# Talking to a leucine-rich face: a minibinder for F-box only protein 39-like

Our target is F-box only protein 39-like from Camelus, possibly just one domain of it. F-box proteins typically choose substrates for ubiquitin ligases.

The target's sequence: MEQSSQSQHLCPHLSSPLALFQKLTFEFNNNHESLDEELHLLILSCRKLFYFKIWAFLDVKFVERILKSQEEGQCALRTLKVRIYTNRCETNEEDRTLREIYRKYRKLIDSELNYFVIAYPMM

The binder is a 68-residue minibinder, a small bundle of helices.

The starting design: GPLPEAALSRLVRVMMPDPKKNPENKDQYRVLLVIFFAAFFGGSPEDLEKMSFEELEKIFKKIQKEIQ

How does it sit? We can't say: the model gives no placement on the target that we can trust. Helix 1 covers the first stretch of the chain, helix 2 the middle, and helices 3 and 4 the rest. Everything here, structures and binding effects alike, is a model's reasonable guess, and nothing has been measured. Each variant is compared with the working design, the best one so far.

## Variant 1: p.Leu11Trp

We begin in the middle of helix 1, where a mutation swaps leucine for the bulkier, aromatic tryptophan. With no reliable pose, we can't name what Leu11 touches.

All told, the p.Leu11Trp variant is predicted to bind the target more weakly, and the working design stays as it is. The new pose is no more trustworthy, so contacts can't explain the loss. Extra bulk may simply fit poorly here.

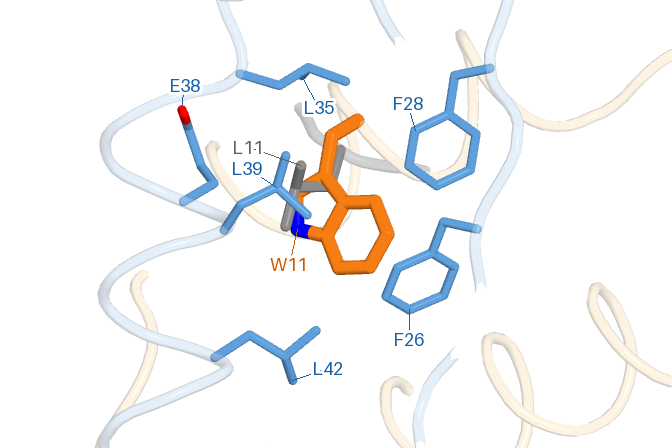
Close-up of p.Leu11Trp, old side chain gray, new one orange and target residues blue, with Phe26, Phe28, Leu35, Glu38, Leu39 and Leu42 drawn. Dashes in these pictures mark polar contacts in a single prediction; a bond that most other predictions lack is treated as absent in the text.

## Variant 2: p.Pro2Tyr

Next, the N-terminal end of helix 1. Proline, small and rigid, becomes tyrosine, large and aromatic with a polar hydroxyl. The contacts of Pro2 are unknown for the same reason as before.

For this binder, p.Pro2Tyr is predicted to be binding-neutral, so it isn't carried forward. Tyr2 has no dependable contacts either, and the model gives us nothing to build a reason on.

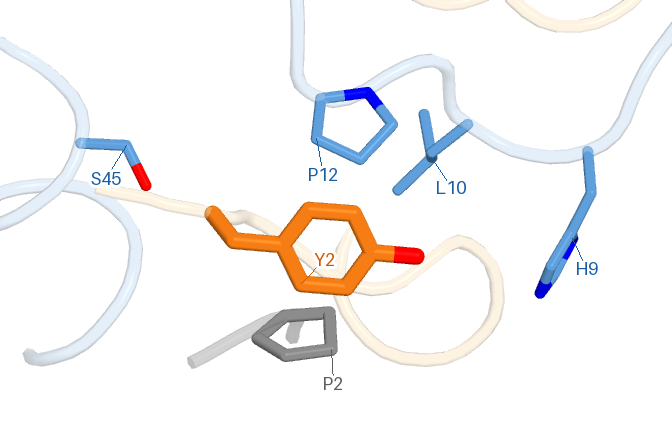
Close-up of p.Pro2Tyr, with target residues His9, Leu10, Pro12 and Ser45 drawn.

## Variant 3: p.Val14Gln

Back along helix 1, one turn after Leu11, a greasy valine becomes a polar glutamine. Again, the working design offers no reliable contacts for Val14.

p.Val14Gln, applied to this binder, is predicted to yield a looser binder of the target. The working design is unchanged. The pose remains uncertain, but the result would fit a position that prefers a hydrophobic side chain.

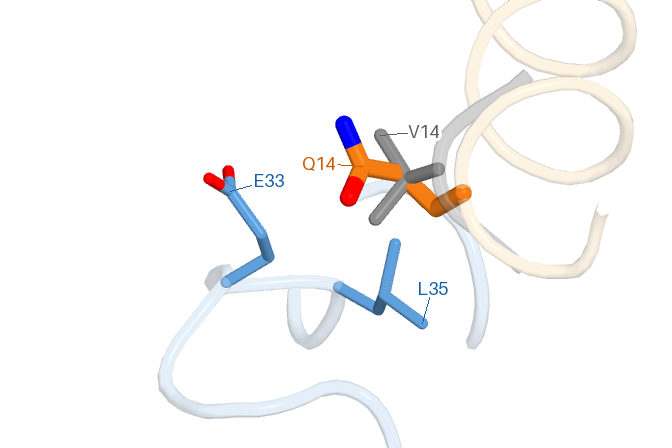
Close-up of p.Val14Gln, the old binder laid onto the new pose, with target residues Glu33 and Leu35 drawn.

## Variant 4: p.Arg10Leu

Now Arg10, also in helix 1. The mutation removes a positive charge and leaves a purely hydrophobic leucine. What Arg10 touches can't yet be read from the model.

All told, the p.Arg10Leu variant is expected to bind the target more weakly, and we keep the working design. Leu10 has no trustworthy contacts, but losing the charge and polarity may be what costs us.

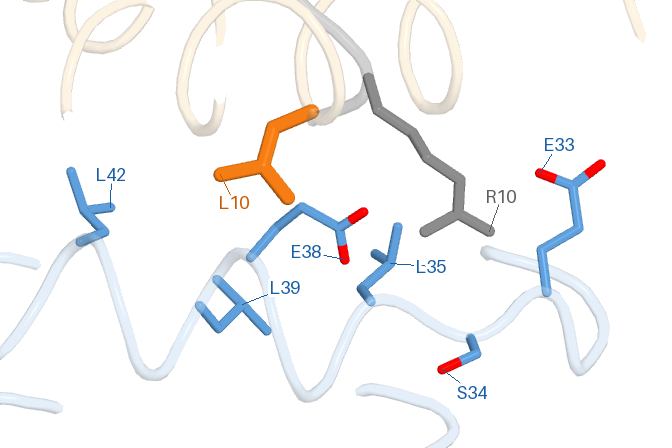
Close-up of p.Arg10Leu, with target residues Glu33, Ser34, Leu35, Glu38, Leu39 and Leu42 drawn.

## Variant 5: p.Lys58Glu

We jump to helix 4, where lysine becomes glutamate, a full reversal of charge. The contacts of Lys58, if it has any, are unresolved.

For this binder, p.Lys58Glu is predicted to be binding-neutral and is left behind. No reliable contact appears for Glu58, so this position may simply matter little to the target.

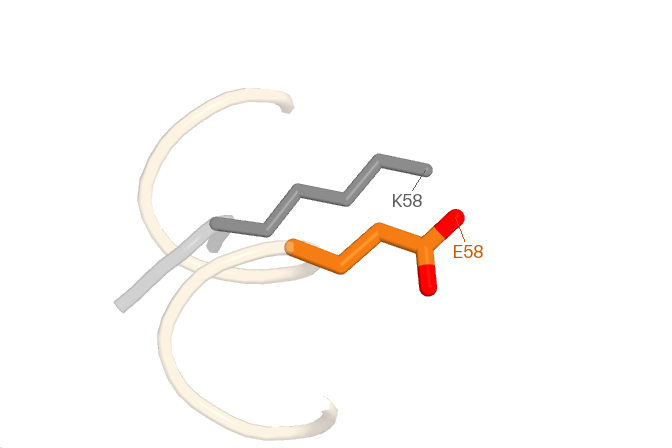
Close-up of p.Lys58Glu, the old binder laid onto the new pose, with no target residue close enough to be drawn.

## Variant 6: p.Leu11Arg

Leu11 returns, and this time the replacement is a long, positively charged arginine. The working design still gives no dependable contacts here.

p.Leu11Arg, applied to this binder, is predicted to yield a looser binder of the target, so Leu11 stays. The pose is still unclear. Set beside the tryptophan variant, this hints that neither more bulk nor a charge suits the position.

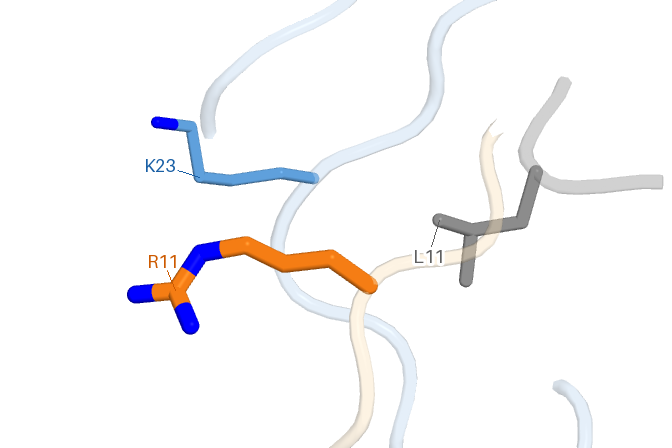
Close-up of p.Leu11Arg, the old binder laid onto the new pose, with target residue Lys23 drawn.

## Variant 7: p.Pro4Leu

Near the start of helix 1, proline gives way to leucine, which is more flexible and reaches further. Pro4 has no contacts we can read with confidence.

All told, the p.Pro4Leu variant is predicted to bind the target more strongly, and it becomes the working design. The model now commits to a pose, with Leu4 lying against the target's Leu18, Leu41 and Ser45. A greasy side chain among leucines is a plausible reason.

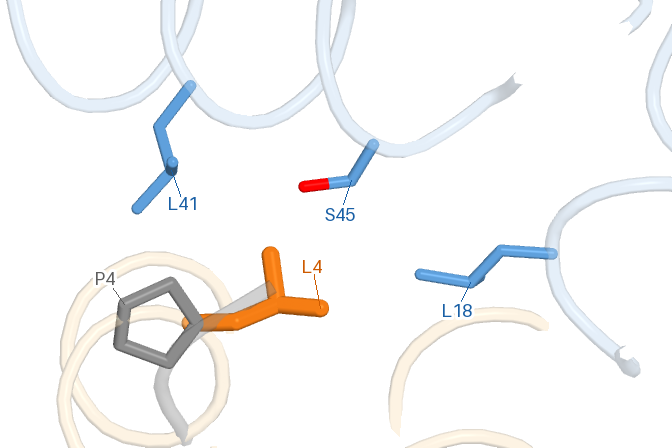
Close-up of p.Pro4Leu, with target residues Leu18, Leu41 and Ser45 drawn.

## Variant 8: p.Pro45Glu

With a pose in hand, we can read contacts. Pro45, in helix 3, rests on the target's Pro17 and Leu20. The mutation puts a negatively charged glutamate there.

For this binder, p.Pro45Glu is predicted to be binding-neutral, so proline stays. Yet much moves. Glu45 touches Pro17, Leu18, Ala19 and Leu20 and hydrogen-bonds to the backbone of Ala19 and Leu20. As the pose shifts, the binder's Leu11 and Ile35 reach Leu42 and its Val31 reaches Phe21, while Leu4 loses Leu18. Gains and losses may roughly cancel.

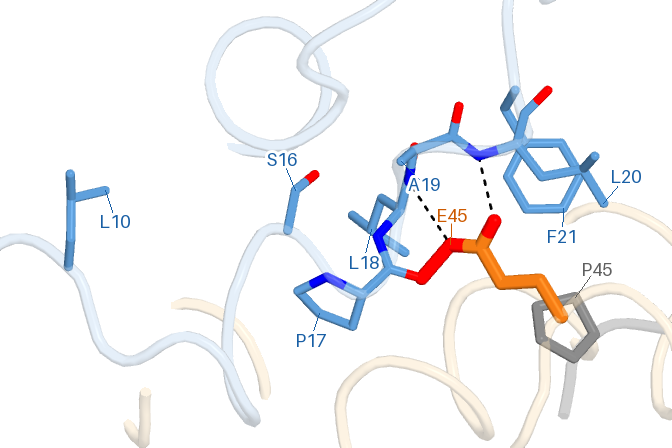
Close-up of p.Pro45Glu, with target residues Leu10, Ser16, Pro17, Leu18, Ala19, Leu20 and Phe21 drawn.

## Variant 9: p.Leu4Gly, p.Ala7Glu and p.Ile35Phe

Three mutations arrive together. In helix 1, Leu4 touches Leu18, Leu41 and Ser45, and Ala7 sits against Glu38; they become glycine and glutamate. In helix 2, Ile35 lies on Leu18 and Phe21, and becomes phenylalanine.

p.Leu4Gly, p.Ala7Glu and p.Ile35Phe, applied together, are predicted to yield a looser binder of the target. The working design holds. The trustworthy pose disappears, and we can't tell which change is to blame. Placing a negative charge where Ala7 met the target's Glu38 is one likely problem.

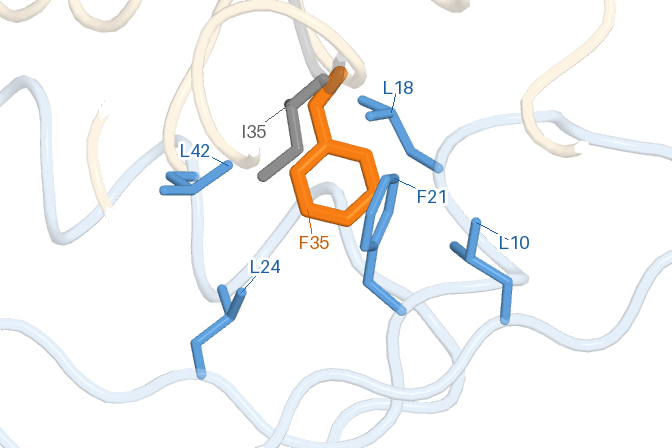
Close-up of p.Ile35Phe, the variant laid onto the earlier design's pose, with target residues Leu10, Leu18, Phe21, Leu24 and Leu42 drawn.

## Variant 10: p.Arg10His

Position 10 again, now with its contacts visible. Arg10 forms salt bridges with the target's Glu33 and Glu38, hydrogen-bonds to the backbone of Ser34, and packs against Leu35 and Glu38. The mutation brings in the smaller, aromatic histidine.

All told, the p.Arg10His variant is predicted to bind the target much more strongly, and it becomes the working design. His10 hydrogen-bonds to both glutamates and packs against them and Leu35. Elsewhere, the binder's Val31 gains Phe26 and its Ile35 gains Leu24, though Leu4 gives up Leu18. Perhaps a more compact side chain that stays polar suits this spot, but the contacts don't fully explain so large a gain.

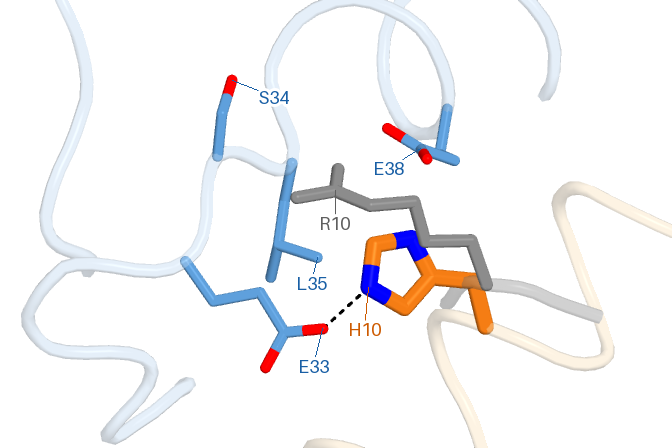
Close-up of p.Arg10His, with target residues Glu33, Ser34, Leu35 and Glu38 drawn.

## Variant 11: p.Pro45Glu

We repeat an earlier mutation on the new background. Pro45 now rests on the target's Leu20 and Phe21, and glutamate replaces it.

For this binder, p.Pro45Glu is now predicted to hinder binding severely, and proline is kept. Glu45 touches the same two residues, but the pose shifts and the binder's Ile35 loses Leu24. A charge against greasy neighbors may be part of it, though the contacts hardly account for the size of the drop.

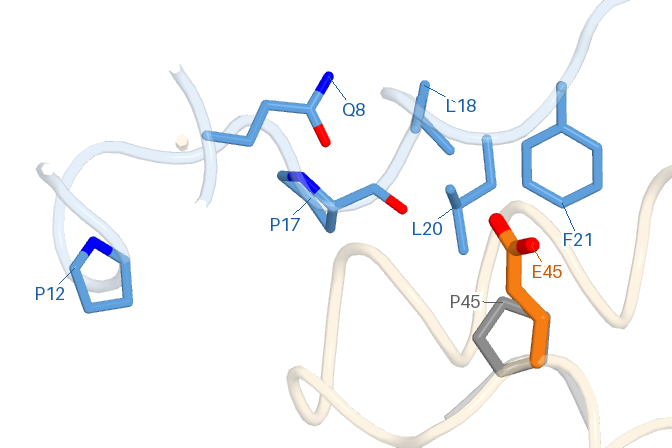
Close-up of p.Pro45Glu, with target residues Gln8, Pro12, Pro17, Leu18, Leu20 and Phe21 drawn.

## Variant 12: p.Glu24Arg and p.Asn25Lys

At the start of helix 2, two neighbors change together. Glu24 has no lasting contact with the target, and Asn25 only grazes its Glu27. Both become positively charged.

p.Glu24Arg and p.Asn25Lys, applied together, are predicted to yield a tighter binder of the target, and both enter the working design. Lys25 now packs against Glu27, while Arg24 finds no steady partner. Opposite charges probably help, but the two mutations aren't separated.

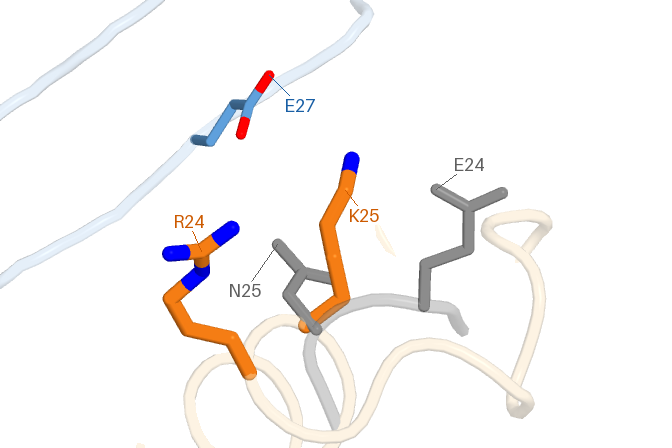
Close-up of p.Asn25Lys and p.Glu24Arg, the old binder laid onto the new pose, with target residue Glu27 drawn.

## Variant 13: p.Val12Ala

In helix 1, valine is trimmed to alanine. Val12 makes no steady contact with the target.

All told, the p.Val12Ala variant is predicted to bind the target more weakly, so valine stays. Ala12 touches nothing either, and the binder's Arg24 even gains a salt bridge with Glu27. The contacts don't explain the loss; the smaller side chain may weaken the binder's own packing.

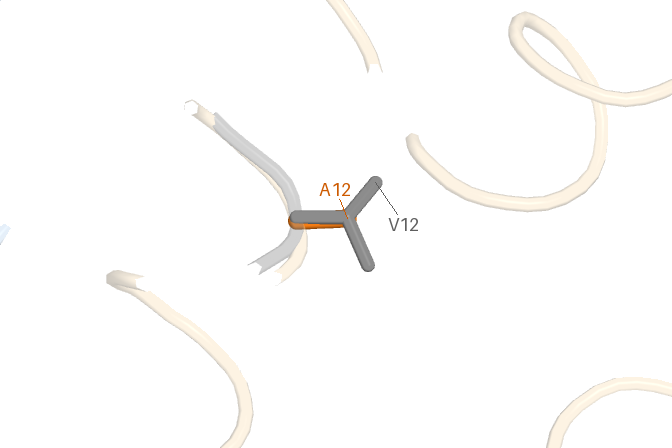
Close-up of p.Val12Ala, with no target residue close enough to be drawn.

## Variant 14: p.Pro17Arg

Near the end of helix 1, Pro17 has no steady contact with the target. The mutation installs a long, positively charged arginine.

For this binder, p.Pro17Arg is predicted to help binding, and it joins the working design. Arg17 forms a salt bridge with the target's Glu33, and that pairing of opposite charges is the likely reason.

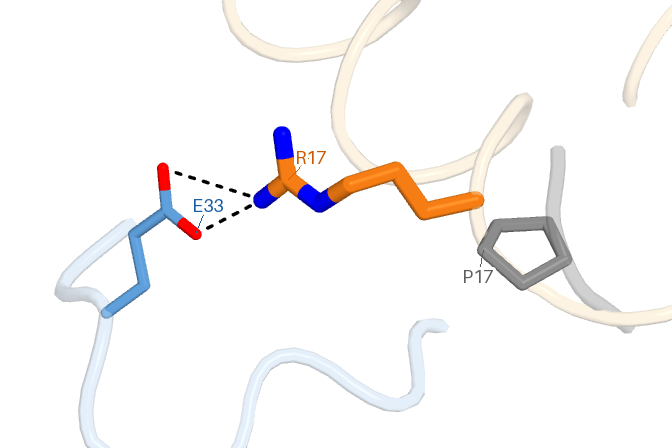
Close-up of p.Pro17Arg, with target residue Glu33 drawn.

## Variant 15: p.Pro45Glu and p.Glu49Met

Helix 3 once more. Pro45, on Leu20 and Phe21, becomes glutamate, while Glu49, with no steady contact, becomes the hydrophobic methionine.

p.Pro45Glu and p.Glu49Met, applied together, are predicted to yield a binder equivalent to the working design, which stays. Glu45 touches Leu18, Leu20 and Phe21 and hydrogen-bonds to the backbone of Ala19 and Leu20; Met49 packs on Phe21. The binder's Val31 also reaches Phe21, and its Ile35 reaches Leu42. These added contacts bring no predicted gain, and the model doesn't show why.

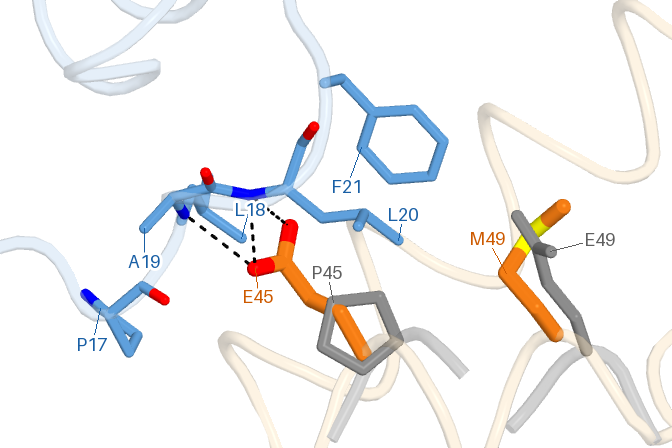
Close-up of p.Pro45Glu and p.Glu49Met, with target residues Pro17, Leu18, Ala19, Leu20 and Phe21 drawn.

## Variant 16: p.Gln28Glu, p.Val31Thr and p.Gly43Met

Two mutations fall in helix 2 and one in the loop after it. Gln28 packs on Thr25 and Phe26 and hydrogen-bonds to the backbone of Glu27. Val31 brushes Leu24 and Phe26, and Gly43 brushes Pro17. They become glutamate, threonine and methionine.

All told, this triple variant is predicted to bind the target more strongly, and all three changes are carried forward. Glu28 keeps its predecessor's contacts, Thr31 packs more firmly on Phe26, and Met43 still only grazes Pro17. The firmer Thr31 contact may contribute, but no single mutation can claim the credit.

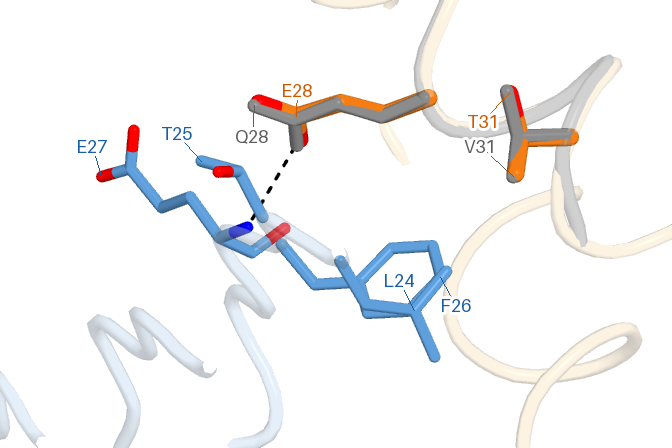
Close-up of p.Gln28Glu and p.Val31Thr, with target residues Leu24, Thr25, Phe26 and Glu27 drawn.

## Variant 17: p.Glu46Lys

In helix 3, Glu46 just grazes the target's Leu20. The mutation reverses its charge to lysine.

For this binder, p.Glu46Lys is predicted to be binding-neutral, and glutamate stays. Lys46 has no steady contact with the target. Little was touching before, so little may be at stake.

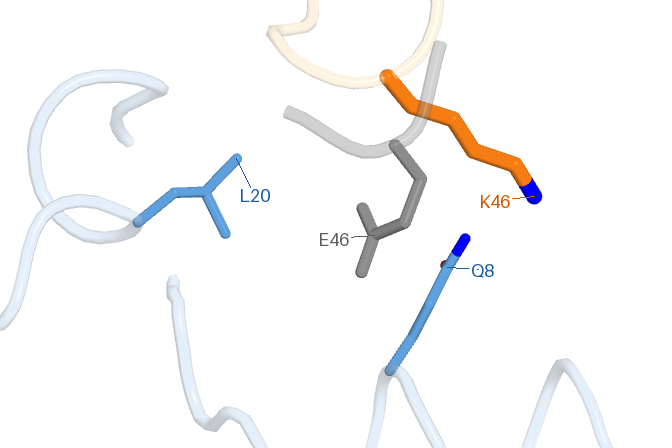
Close-up of p.Glu46Lys, with target residues Gln8 and Leu20 drawn.

## Where we end up

The best design is the one from variant 16. It carries p.Pro4Leu, p.Arg10His, p.Pro17Arg, p.Glu24Arg, p.Asn25Lys, p.Gln28Glu, p.Val31Thr and p.Gly43Met, and its predicted binding is far stronger than the start's, with a pose the model now trusts.

The final design: GPLLEAALSHLVRVMMRDPKKNPRKKDEYRTLLVIFFAAFFGMSPEDLEKMSFEELEKIFKKIQKEIQ

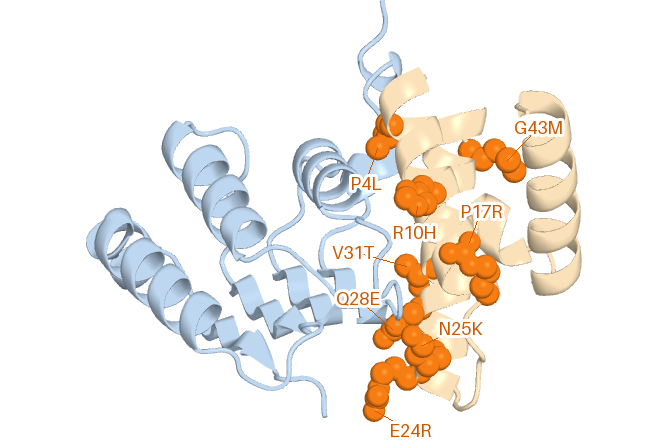
The whole final complex, target pale blue and binder pale orange, with side chains that differ from the start as orange spheres.

## What this target wants from a binder

The predictions favor a greasy core framed by well-placed charge. From helix 1, Leu4, Leu11, Val14 and Met15 cover the target's Phe26, Phe28, Leu35, Leu39 and Leu41. Leucine beats proline at position 4, leucine beats tryptophan or arginine at 11, and valine beats glutamine at 14, although the tests at 11 and 14 predate any reliable pose.

From helix 2, Leu32, Val34 and Ile35 meet Leu24, Phe26, Phe28 and Phe21, with Thr31 on Phe26. Small Ala7 and Ala39 fit against Glu38 and Leu18.

Around this core, the target's acidic residues call for polar or positive partners. At position 10, histidine facing Glu33 and Glu38 is favored over arginine, and both over leucine. Arg17 pairs with Glu33. Lys25 sits by Glu27, though it was tested only alongside Arg24. Glu28 shows that a negative side chain can still serve, by hydrogen-bonding to the backbone of Glu27.

What to avoid? Bulk or charge at position 11, polarity at 14, and trimming Val12, even though it touches nothing on the target. Proline at 45 is the safer choice: glutamate there never brings a predicted gain, and its cost depends on the rest of the design.